The target is the bAvd-like domain-containing protein from the Parcubacteria group; the sequence shown may be one domain of it.

Target: MPRRNSRQAKKRFSKEIISSNIFKFSFLILKLWPITPPPDRFNISLVHKVCELYKNIYLLAAKIPKKDRFGIFLKIENLCLEILNLAIAATIEAKADKLPLLKRARIKIEILKRLFRVAGELKIIENKKYINIELDLQEISKMTNGWIKYLNG

Starting binder: SIDEEFERYIRALKRLSAEINAAPGGDEPLWRAFLRELLSLMKFVAANKDKIGKSPAFDREAKEV

The two are predicted to dock like this:
Amino acid sequence: MPRRNSRQAKKRFSKEIISSNIFKFSFLILKLWPITPPPDRFNISLVHKVCELYKNIYLLAAKIPKKDRFGIFLKIENLCLEILNLAIAATIEAKADKLPLLKRARIKIEILKRLFRVAGELKIIENKKYINIELDLQEISKMTNGWIKYLNG
Amino acid sequence: SIDEEFERYIRALKRLSAEINAAPGGDEPLWRAFLRELLSLMKFVAANKDKIGKSPAFDREAKEV
Repeated sequence: MPRRNSRQAKKRFSKEIISSNIFKFSFLILKLWPITPPPDRFNISLVHKVCELYKNIYLLAAKIPKKDRFGIFLKIENLCLEILNLAIAATIEAKADKLPLLKRARIKIEILKRLFRVAGELKIIENKKYINIELDLQEISKMTNGWIKYLNG
Repeated sequence: SIDEEFERYIRALKRLSAEINAAPGGDEPLWRAFLRELLSLMKFVAANKDKIGKSPAFDREAKEV
């Protein structure tokens, strides 16, 4: 096959897989999310906090150059969605299944903190926005660890 | 069909979200119902990830206005 046709086919395939499913699903979740905050119930409050972080990441990604948006920020967005999924599952699933889910979320939260630190160090995001994101991640980490402690105790 | 099942999830989630927004101060049972339905949708999308991108309902619902 001509090299031009092969490169064009590869580009369409890559664009369709990456951009259509991940960003569309992210937008769908944000569109469906209730405006009224949850009651002051620890586990539901954690899910809401993670969803608010996900919204901020989604909005921030729109302002990022394509190389970083589809590089480190794609990883950041996917990781945050995984944390959201684990937090929701921990809220809904049976008690015996909650602790493993929260421990998996804790690991992913720490990885997410590190990815954002790298993004800040590379000046991909403004320092003011990085500081605000770090504060949100520290709160999410504290809530997750508190839930783990509760289930152990 | 995948399209019909996806629309069923969306209708349920839209209804639950509207009920939550209408209940000032939040409502824990409604929030748990919303999260349960959302988790089911997330599992459904993951199970059909190769096909969901071709769903007209998914494209329509994920479209920004």

Nobody has measured binding for anything shown here: every structure is computed, and so is every outcome.

**S17Y**

How does S17Y alter the way the binder recognises the target? Predicted recognition is about the same, so the starting design remains the working design. S17 sits on the binder's helix 1, where its side chain hydrogen-bonds to the backbone of target L32. Y17 gives that up and lies against target L32, W33, P34 and I35 instead. Binder N21 loses its packing on P34 and its backbone hydrogen bond to T36, while binder W31 and E28 pick up P39. The aromatic ring suits this greasy, proline-rich stretch, and that gain may simply offset what is lost.

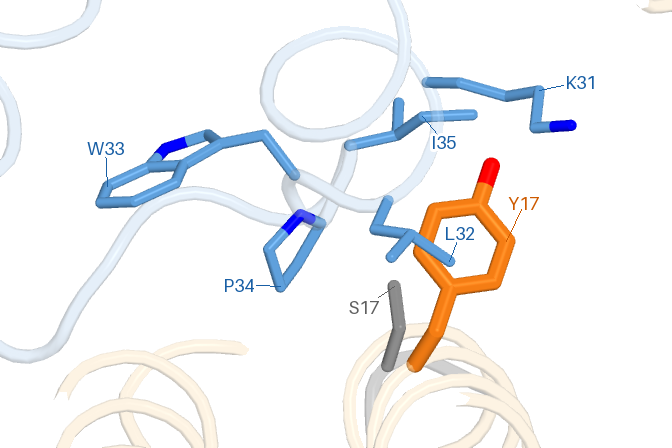
S17Y, with the old side chain in gray, the new one in orange and target residues K31, L32, W33, P34 and I35 in blue. Throughout, dashed lines are the polar contacts of just the one model drawn; a bond that most other predictions lack is treated as absent in the text.

**L13F with F58L**

Does combining L13F and F58L reduce binding to the target? Yes, the prediction is weaker binding, and the working design stays as it was. On helix 1, residue 13 packs on target L32 both before and after. On helix 3, F58 packs on target K24 and F25, but L58 keeps only K24. Further off, binder F34 loses L32, and E28 trades R41 and I44 for F42. Losing an aromatic side chain beside F25 may be part of the trouble, though this mutant can't separate the two replacements.

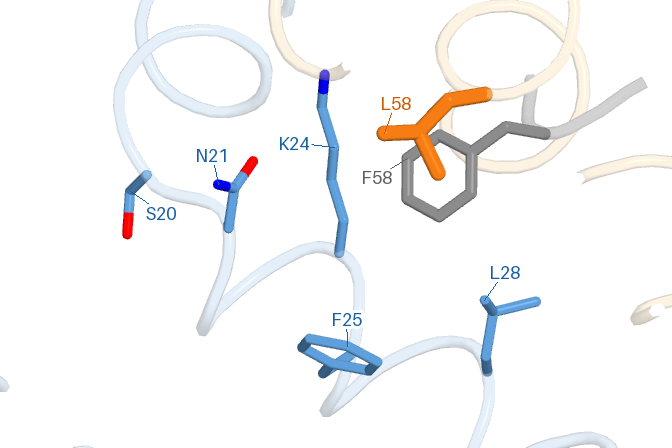
F58L in close-up, with target residues S20, N21, K24, F25 and L28.

**E64D**

Does E64D reduce the binder's affinity for the target? No, the predicted affinity stays about where it was, and the working design is kept. E64 lies in the loop after helix 3, packing on target F27 and hydrogen-bonding to target Y58. D64 is one carbon shorter: it only just reaches F27, and the bond to Y58 is gone. Elsewhere, binder W31 loses I44 and L39 loses I92. Since the prediction hardly moves, the original contacts at 64 probably contribute little.

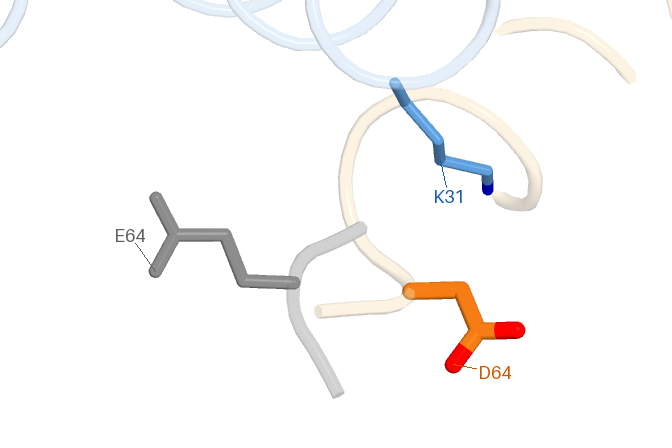
E64D, with the old binder laid onto the new pose and target residue K31 drawn.

**L38M with E64D**

If you tried L38M together with E64D in the binder, what outcome for binding would you anticipate? Essentially no change is predicted, and the working design stands. L38, on helix 2, packs on target W33 and I88. M38 keeps W33, leaves I88, and adds I29 and L32. D64 again makes only a light contact with F27, and binder L39 again loses I92. Leucine and methionine are both hydrophobic and similar in size, which probably explains why this part of the target accepts either.

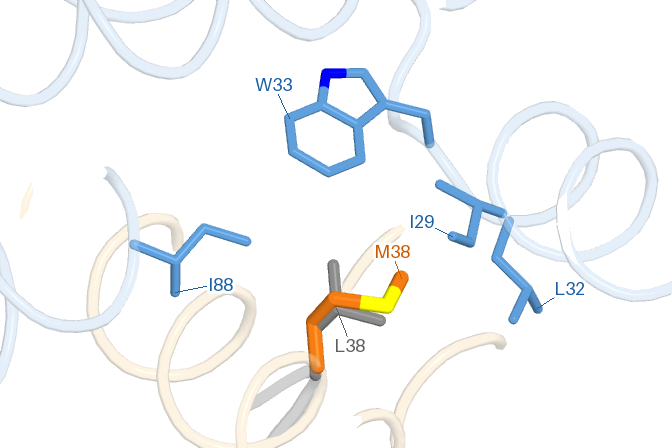
L38M in close-up, with target residues I29, L32, W33 and I88.

**I10V with S17K**

Does the variant carrying I10V and S17K outperform the working design at binding? No, the two are predicted to perform about alike, so nothing is carried forward. Both positions are on helix 1. I10 packs on target L28; the smaller V10 only brushes L28 and L32. K17 replaces the serine's hydrogen bond to the backbone of L32 with one to the backbone of K31, and it also packs on L32, W33 and P34. Binder N21 loses P34 and L39 loses I92, while W31 gains P39. The fuller contacts at 17 may make up for the thinner ones at 10, but the pair can't show that.

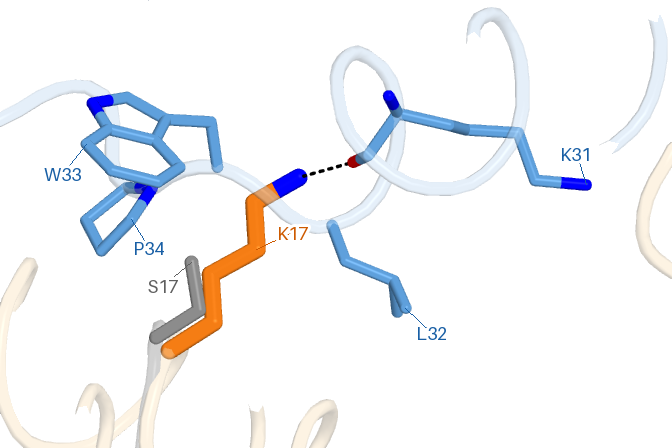
S17K in close-up, with target residues K31, L32, W33 and P34.

**S17V**

How does S17V alter the way the binder recognises the target? Again, predicted recognition is about the same, and the working design doesn't change. V17 loses the serine's hydrogen bond to the backbone of L32 and packs on target P34. Around it, binder N21 loses P34, F34 loses L32 and E28 loses I44, while E28 and W31 both gain P39. Position 17 has now held a polar, an aromatic, a charged and a small greasy side chain with little predicted effect. It probably sits where the target is undemanding.

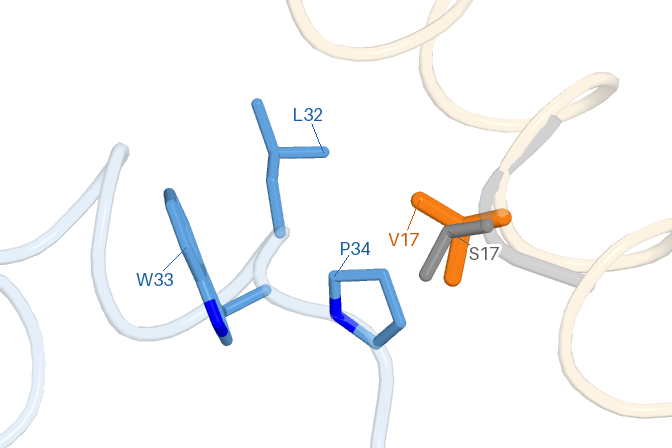
S17V in close-up, with target residues L32, W33 and P34.

**K63T**

Does K63T reduce binding to the target? No, it is predicted to increase it, and this mutant becomes the working design. K63 is in the loop after helix 3, where it only grazes target F27. T63 touches little more, lying lightly against K24 and F27. The one other gain is binder W31 packing on P39. Contacts this slight don't really account for the result. One possibility is charge: K24 on the target is positive, and the replacement takes a second positive charge out of its neighbourhood.

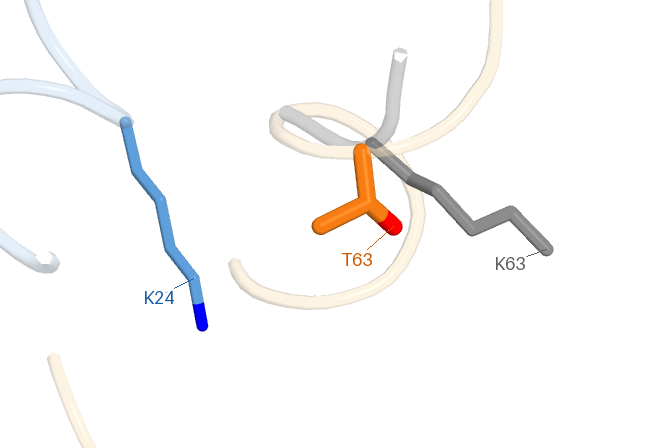
K63T in close-up, with target residue K24.

**G26M with A62E**

Does putting in G26M and A62E reduce the binder's affinity for the target? Yes, and the predicted loss is large, so the K63T mutant remains the working design. G26 sits in the loop between helices 1 and 2, just touching target T36, P37 and P39; M26 packs on P39. In the loop after helix 3, A62 packs on target K24, and E62 forms a salt bridge with it. Both sites seem to gain, yet binder N21 loses its backbone hydrogen bond to T36 and W31 loses P37. Glycine is the most flexible residue, so a bulky side chain there may strain the loop, but the pair leaves the blame open.

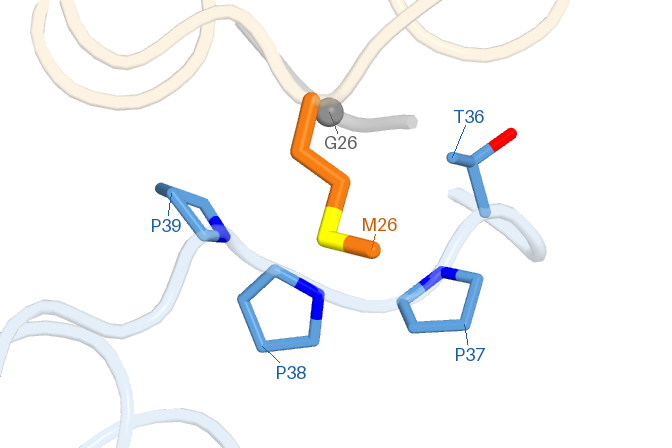
G26M in close-up, with target residues T36, P37, P38 and P39.

**R32Q with R36V**

If you tried R32Q and R36V together in the binder, what outcome for binding would you anticipate? A decline is predicted, and the working design holds its place. Both residues are on helix 2. The side chain of R32 hydrogen-bonds to the backbone of target T91, although its positive charge lies close to that of target R41. Q32 drops the bond and only grazes I92. At 36, arginine and valine alike pack on I92. Binder K43 also loses its salt bridge with E93. The lost polar contacts may explain the decline, but the replacements were not tested apart.

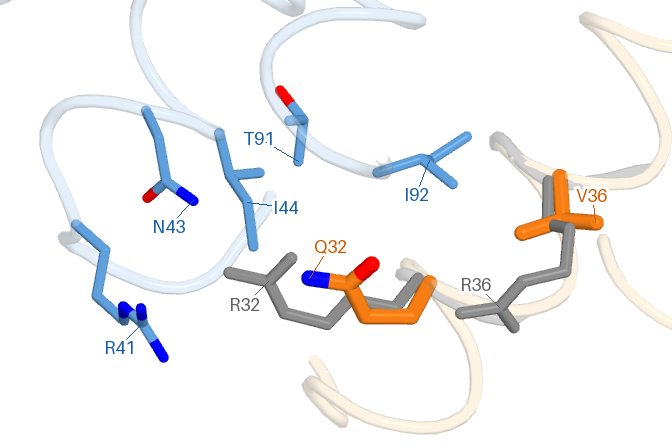
R32Q and R36V in close-up, with target residues R41, N43, I44, T91 and I92.

**R36P with F58N**

Does the R36P and F58N variant outperform the working design at binding? No, it is predicted to underperform by a wide margin, and it is dropped. P36 still packs on target I92, but N58 has no lasting contact where F58 met K24 and F25. The binder also settles differently on the target: R32 loses its hydrogen bond to the backbone of T91, E28 loses I44 and L35 loses V47. Proline tends to break helices, and position 36 is inside one, so that is a plausible cause. The loss of F58 could matter just as much.

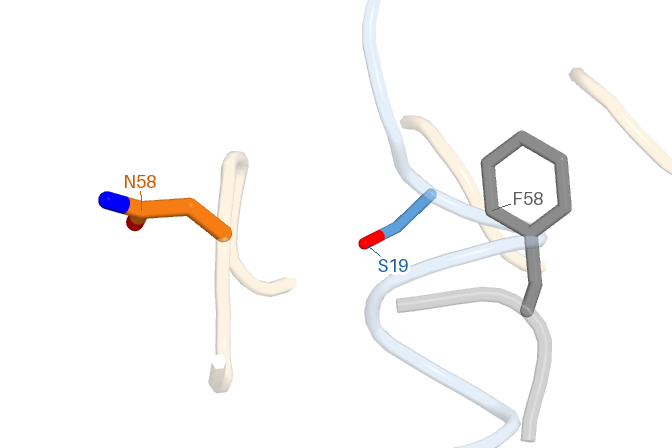
F58N, with the old binder laid onto the new pose and target residue S19 drawn.

**R36M with E61P**

How does pairing R36M with E61P alter the way the binder recognises the target? Recognition is predicted to become much worse, so the working design stays. M36 packs on target I92, as R36 did. On helix 3, E61 makes a salt bridge with target K31 and a backbone hydrogen bond to the same residue; P61 has no steady contact at all. The pose shifts here too, with binder F58 losing F25, L35 losing W33 and N21 losing its backbone bond to T36. Proline has no charge to offer K31, which probably hurts, though R36M came along with it.

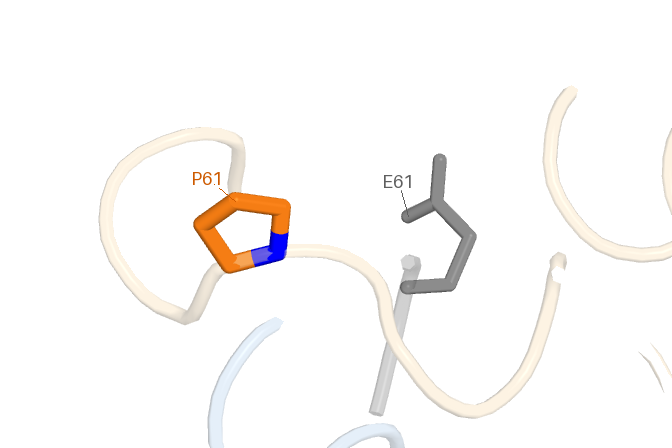
E61P, with the old binder laid onto the new pose and no target residue close enough to be drawn.

**R32Y**

Does R32Y reduce binding to the target? No, predicted binding holds at about the same level, and the working design is unchanged. The arginine's hydrogen bond to the backbone of T91 disappears, and so does its positive charge near target R41. Y32 hydrogen-bonds to target N43 and packs on I44 and T91. Nearby, binder E28 loses I44 and W31 loses P37. Tyrosine can both pack and hydrogen-bond, which may be how it stands in for arginine here.

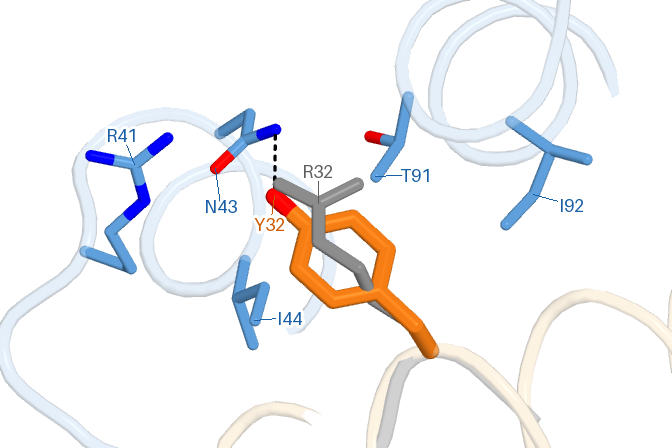
R32Y in close-up, with target residues R41, N43, I44, T91 and I92.

**A46K**

Does A46K reduce the binder's affinity for the target? No, it is predicted to leave it much as it is, and the working design carries on. Residue 46 is on helix 2 but makes no steady contact with the target, either as alanine or as lysine. With nothing at the interface to gain or lose, a flat result is unsurprising.

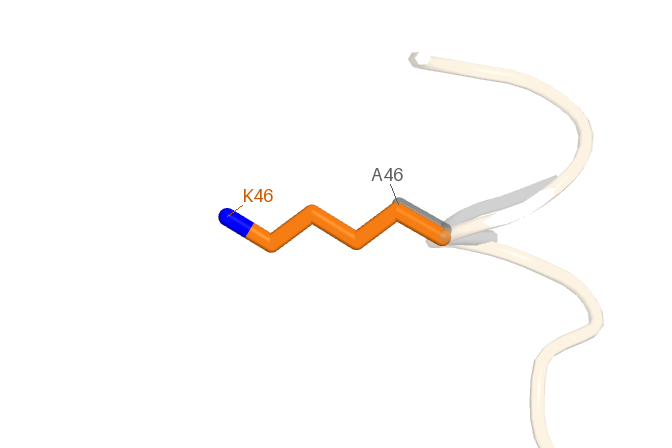
A46K in close-up, with no target residue close enough to be drawn.

**L39V**

If you tried L39V in the binder, what outcome for binding would you anticipate? A decline is predicted, and the working design is kept. L39 is on helix 2, packing on target I88 and A89. V39 keeps I88, loses A89 and reaches I92. Binder E28, W31 and R32 all gain F42, but E28 gives up its packing on R41 and I44, and W31 gives up P39. This replacement was made alone, so the decline belongs to it. Valine is smaller than leucine and probably fills the space less well.

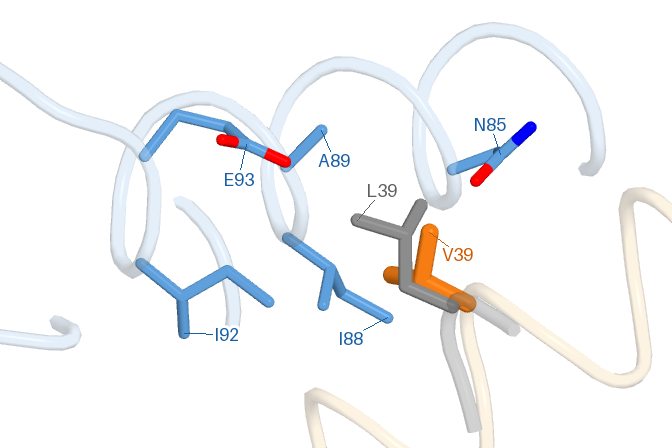
L39V in close-up, with target residues N85, I88, A89, I92 and E93.

**L13A with D59E**

Does the L13A and D59E variant outperform the working design at binding? No, they are predicted to perform about alike, and the working design remains. A13 still packs on target L32, helped by neighbouring I10, which now reaches L32 too. On helix 3, E59 keeps the salt bridge that D59 makes with target K24. Binder N21 loses its backbone bond to T36 and L35 loses W33, while E28 gains P39. Aspartate and glutamate carry the same charge, which probably explains why the salt bridge survives.

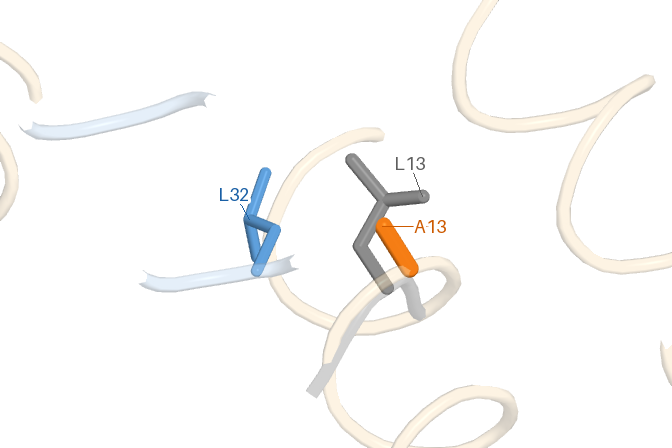
L13A in close-up, with target residue L32.

**N21K with A62V**

How does the N21K and A62V pair alter the way the binder recognises the target? Recognition is predicted to worsen greatly, and the working design is retained. N21, near the end of helix 1, packs on target P34 and I35. Its side chain hydrogen-bonds to the backbones of I35 and T36 and to the T36 side chain, and its own backbone bonds to T36 as well. K21 merely brushes I35 and T36. V62 keeps K24 and adds L28, so that site looks no poorer. Losing so many hydrogen bonds is the likelier cause, though the pair doesn't prove it.

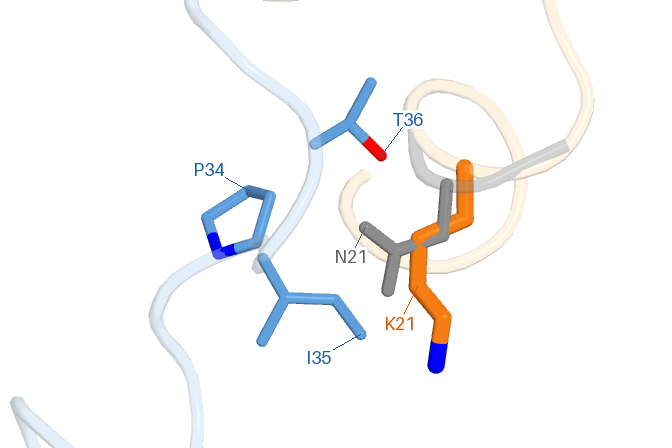
N21K in close-up, with target residues P34, I35 and T36.

**L41I with F58V**

Does making L41I and F58V together reduce binding to the target? Yes, a reduction is predicted, and the working design stays put. On helix 2, L41 packs on target F25, while I41 finds no steady partner. On helix 3, V58 lightly touches K24 and loses F25. Binder E61 also loses its salt bridge with K31, N21 its backbone bond to T36, and L35 its packing on V47. Both replacements take greasy contact away from F25, which may be the shared problem.

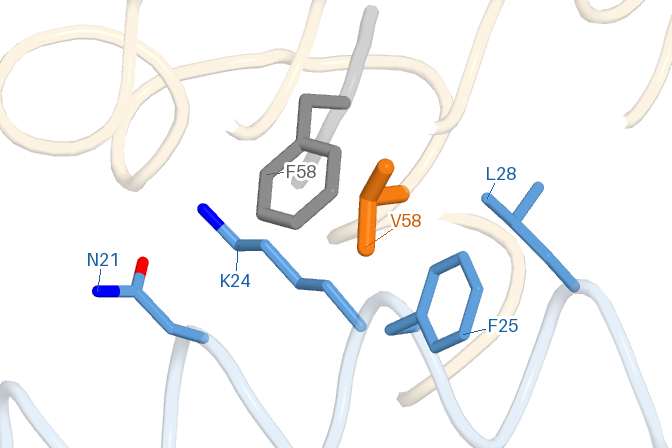
F58V in close-up, with target residues N21, K24, F25 and L28.

**L39Y**

Does L39Y reduce the binder's affinity for the target? No, the predicted affinity is about the same, and the working design is unchanged. Y39 keeps target I88 and A89, adds I92 and E93, and hydrogen-bonds to E93. In exchange, binder K43 loses its salt bridge with E93, L35 loses I92 and W31 loses P39. The larger aromatic side chain keeps the greasy contacts, and its new contacts may balance those lost nearby.

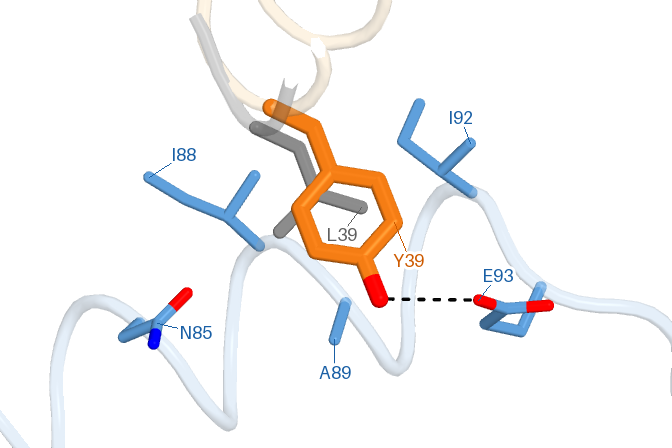
L39Y in close-up, with target residues N85, I88, A89, I92 and E93.

**M42V with E64L**

If you tried M42V and E64L together in the binder, what outcome for binding would you anticipate? An improvement is predicted, and this mutant becomes the working design. M42, on helix 2, packs on target F25 and N85; V42 keeps both and adds L84. In the loop after helix 3, E64 makes a backbone hydrogen bond to K31 in the working design, whereas L64 packs on F27. Binder W31 gains a side-chain hydrogen bond to the backbone of T36, and E28 gains P39 and F42. Against that, N21 loses two of its bonds to T36. Greasy side chains suit F25 and F27, a likely reason for the gain, but its split between the two replacements is unknown.

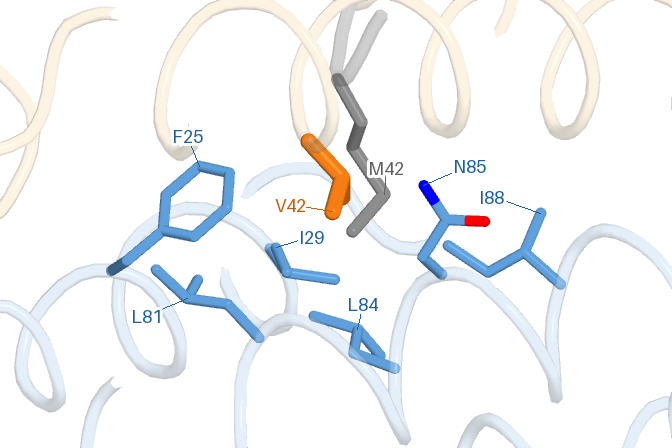
M42V in close-up, with target residues F25, I29, L81, L84, N85 and I88.

**What this target wants from a binder**

The last mutant is the best design overall. It carries K63T, M42V and E64L, and it is predicted to bind far better than the starting binder.

Final binder: SIDEEFERYIRALKRLSAEINAAPGGDEPLWRAFLRELLSLVKFVAANKDKIGKSPAFDREATLV

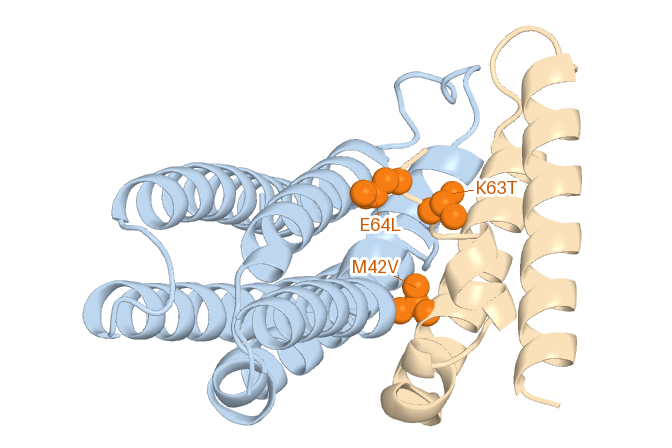
The whole final complex, with the target in pale blue, the binder in pale orange and the side chains that differ from the start as orange spheres.

The predictions favor a greasy face on helix 2. W31, F34, L35, L38 and L39 cover the target from L32 through the prolines and across to I88 and I92, while L41, V42 and V45 meet F25. Keep these side chains hydrophobic and well sized. At 39, tyrosine is tolerated but valine is not; at 38, methionine seems acceptable. W31, F34, L35 and V45 were never replaced, so their importance is read from contacts alone.

Position 58 looks best as phenylalanine against K24 and F25. Leucine, asparagine and valine all came with declines, though always alongside a second replacement. At 64, leucine against F27 is part of the best design, while shortening the original glutamate made little difference.

Polar contacts matter at the edges. N21 is worth keeping for its hydrogen bonds around I35 and T36. Acidic residues suit the target's lysines and arginine: 59 facing K24, 61 facing K31 and E28 facing R41. Avoid adding positive charge near K24; the gain from K63T fits that advice without proving it. Position 32 can be arginine or tyrosine, but glutamine came with a decline in a paired mutant.

Be wary of proline within the helices and of bulk at G26, remembering that those replacements were never tested alone. Position 36 is unresolved: valine, proline and methionine all kept contact with I92, yet each came in a pair that declined. Positions 17 and 46 are forgiving, which makes them sensible places to adjust other properties of the binder.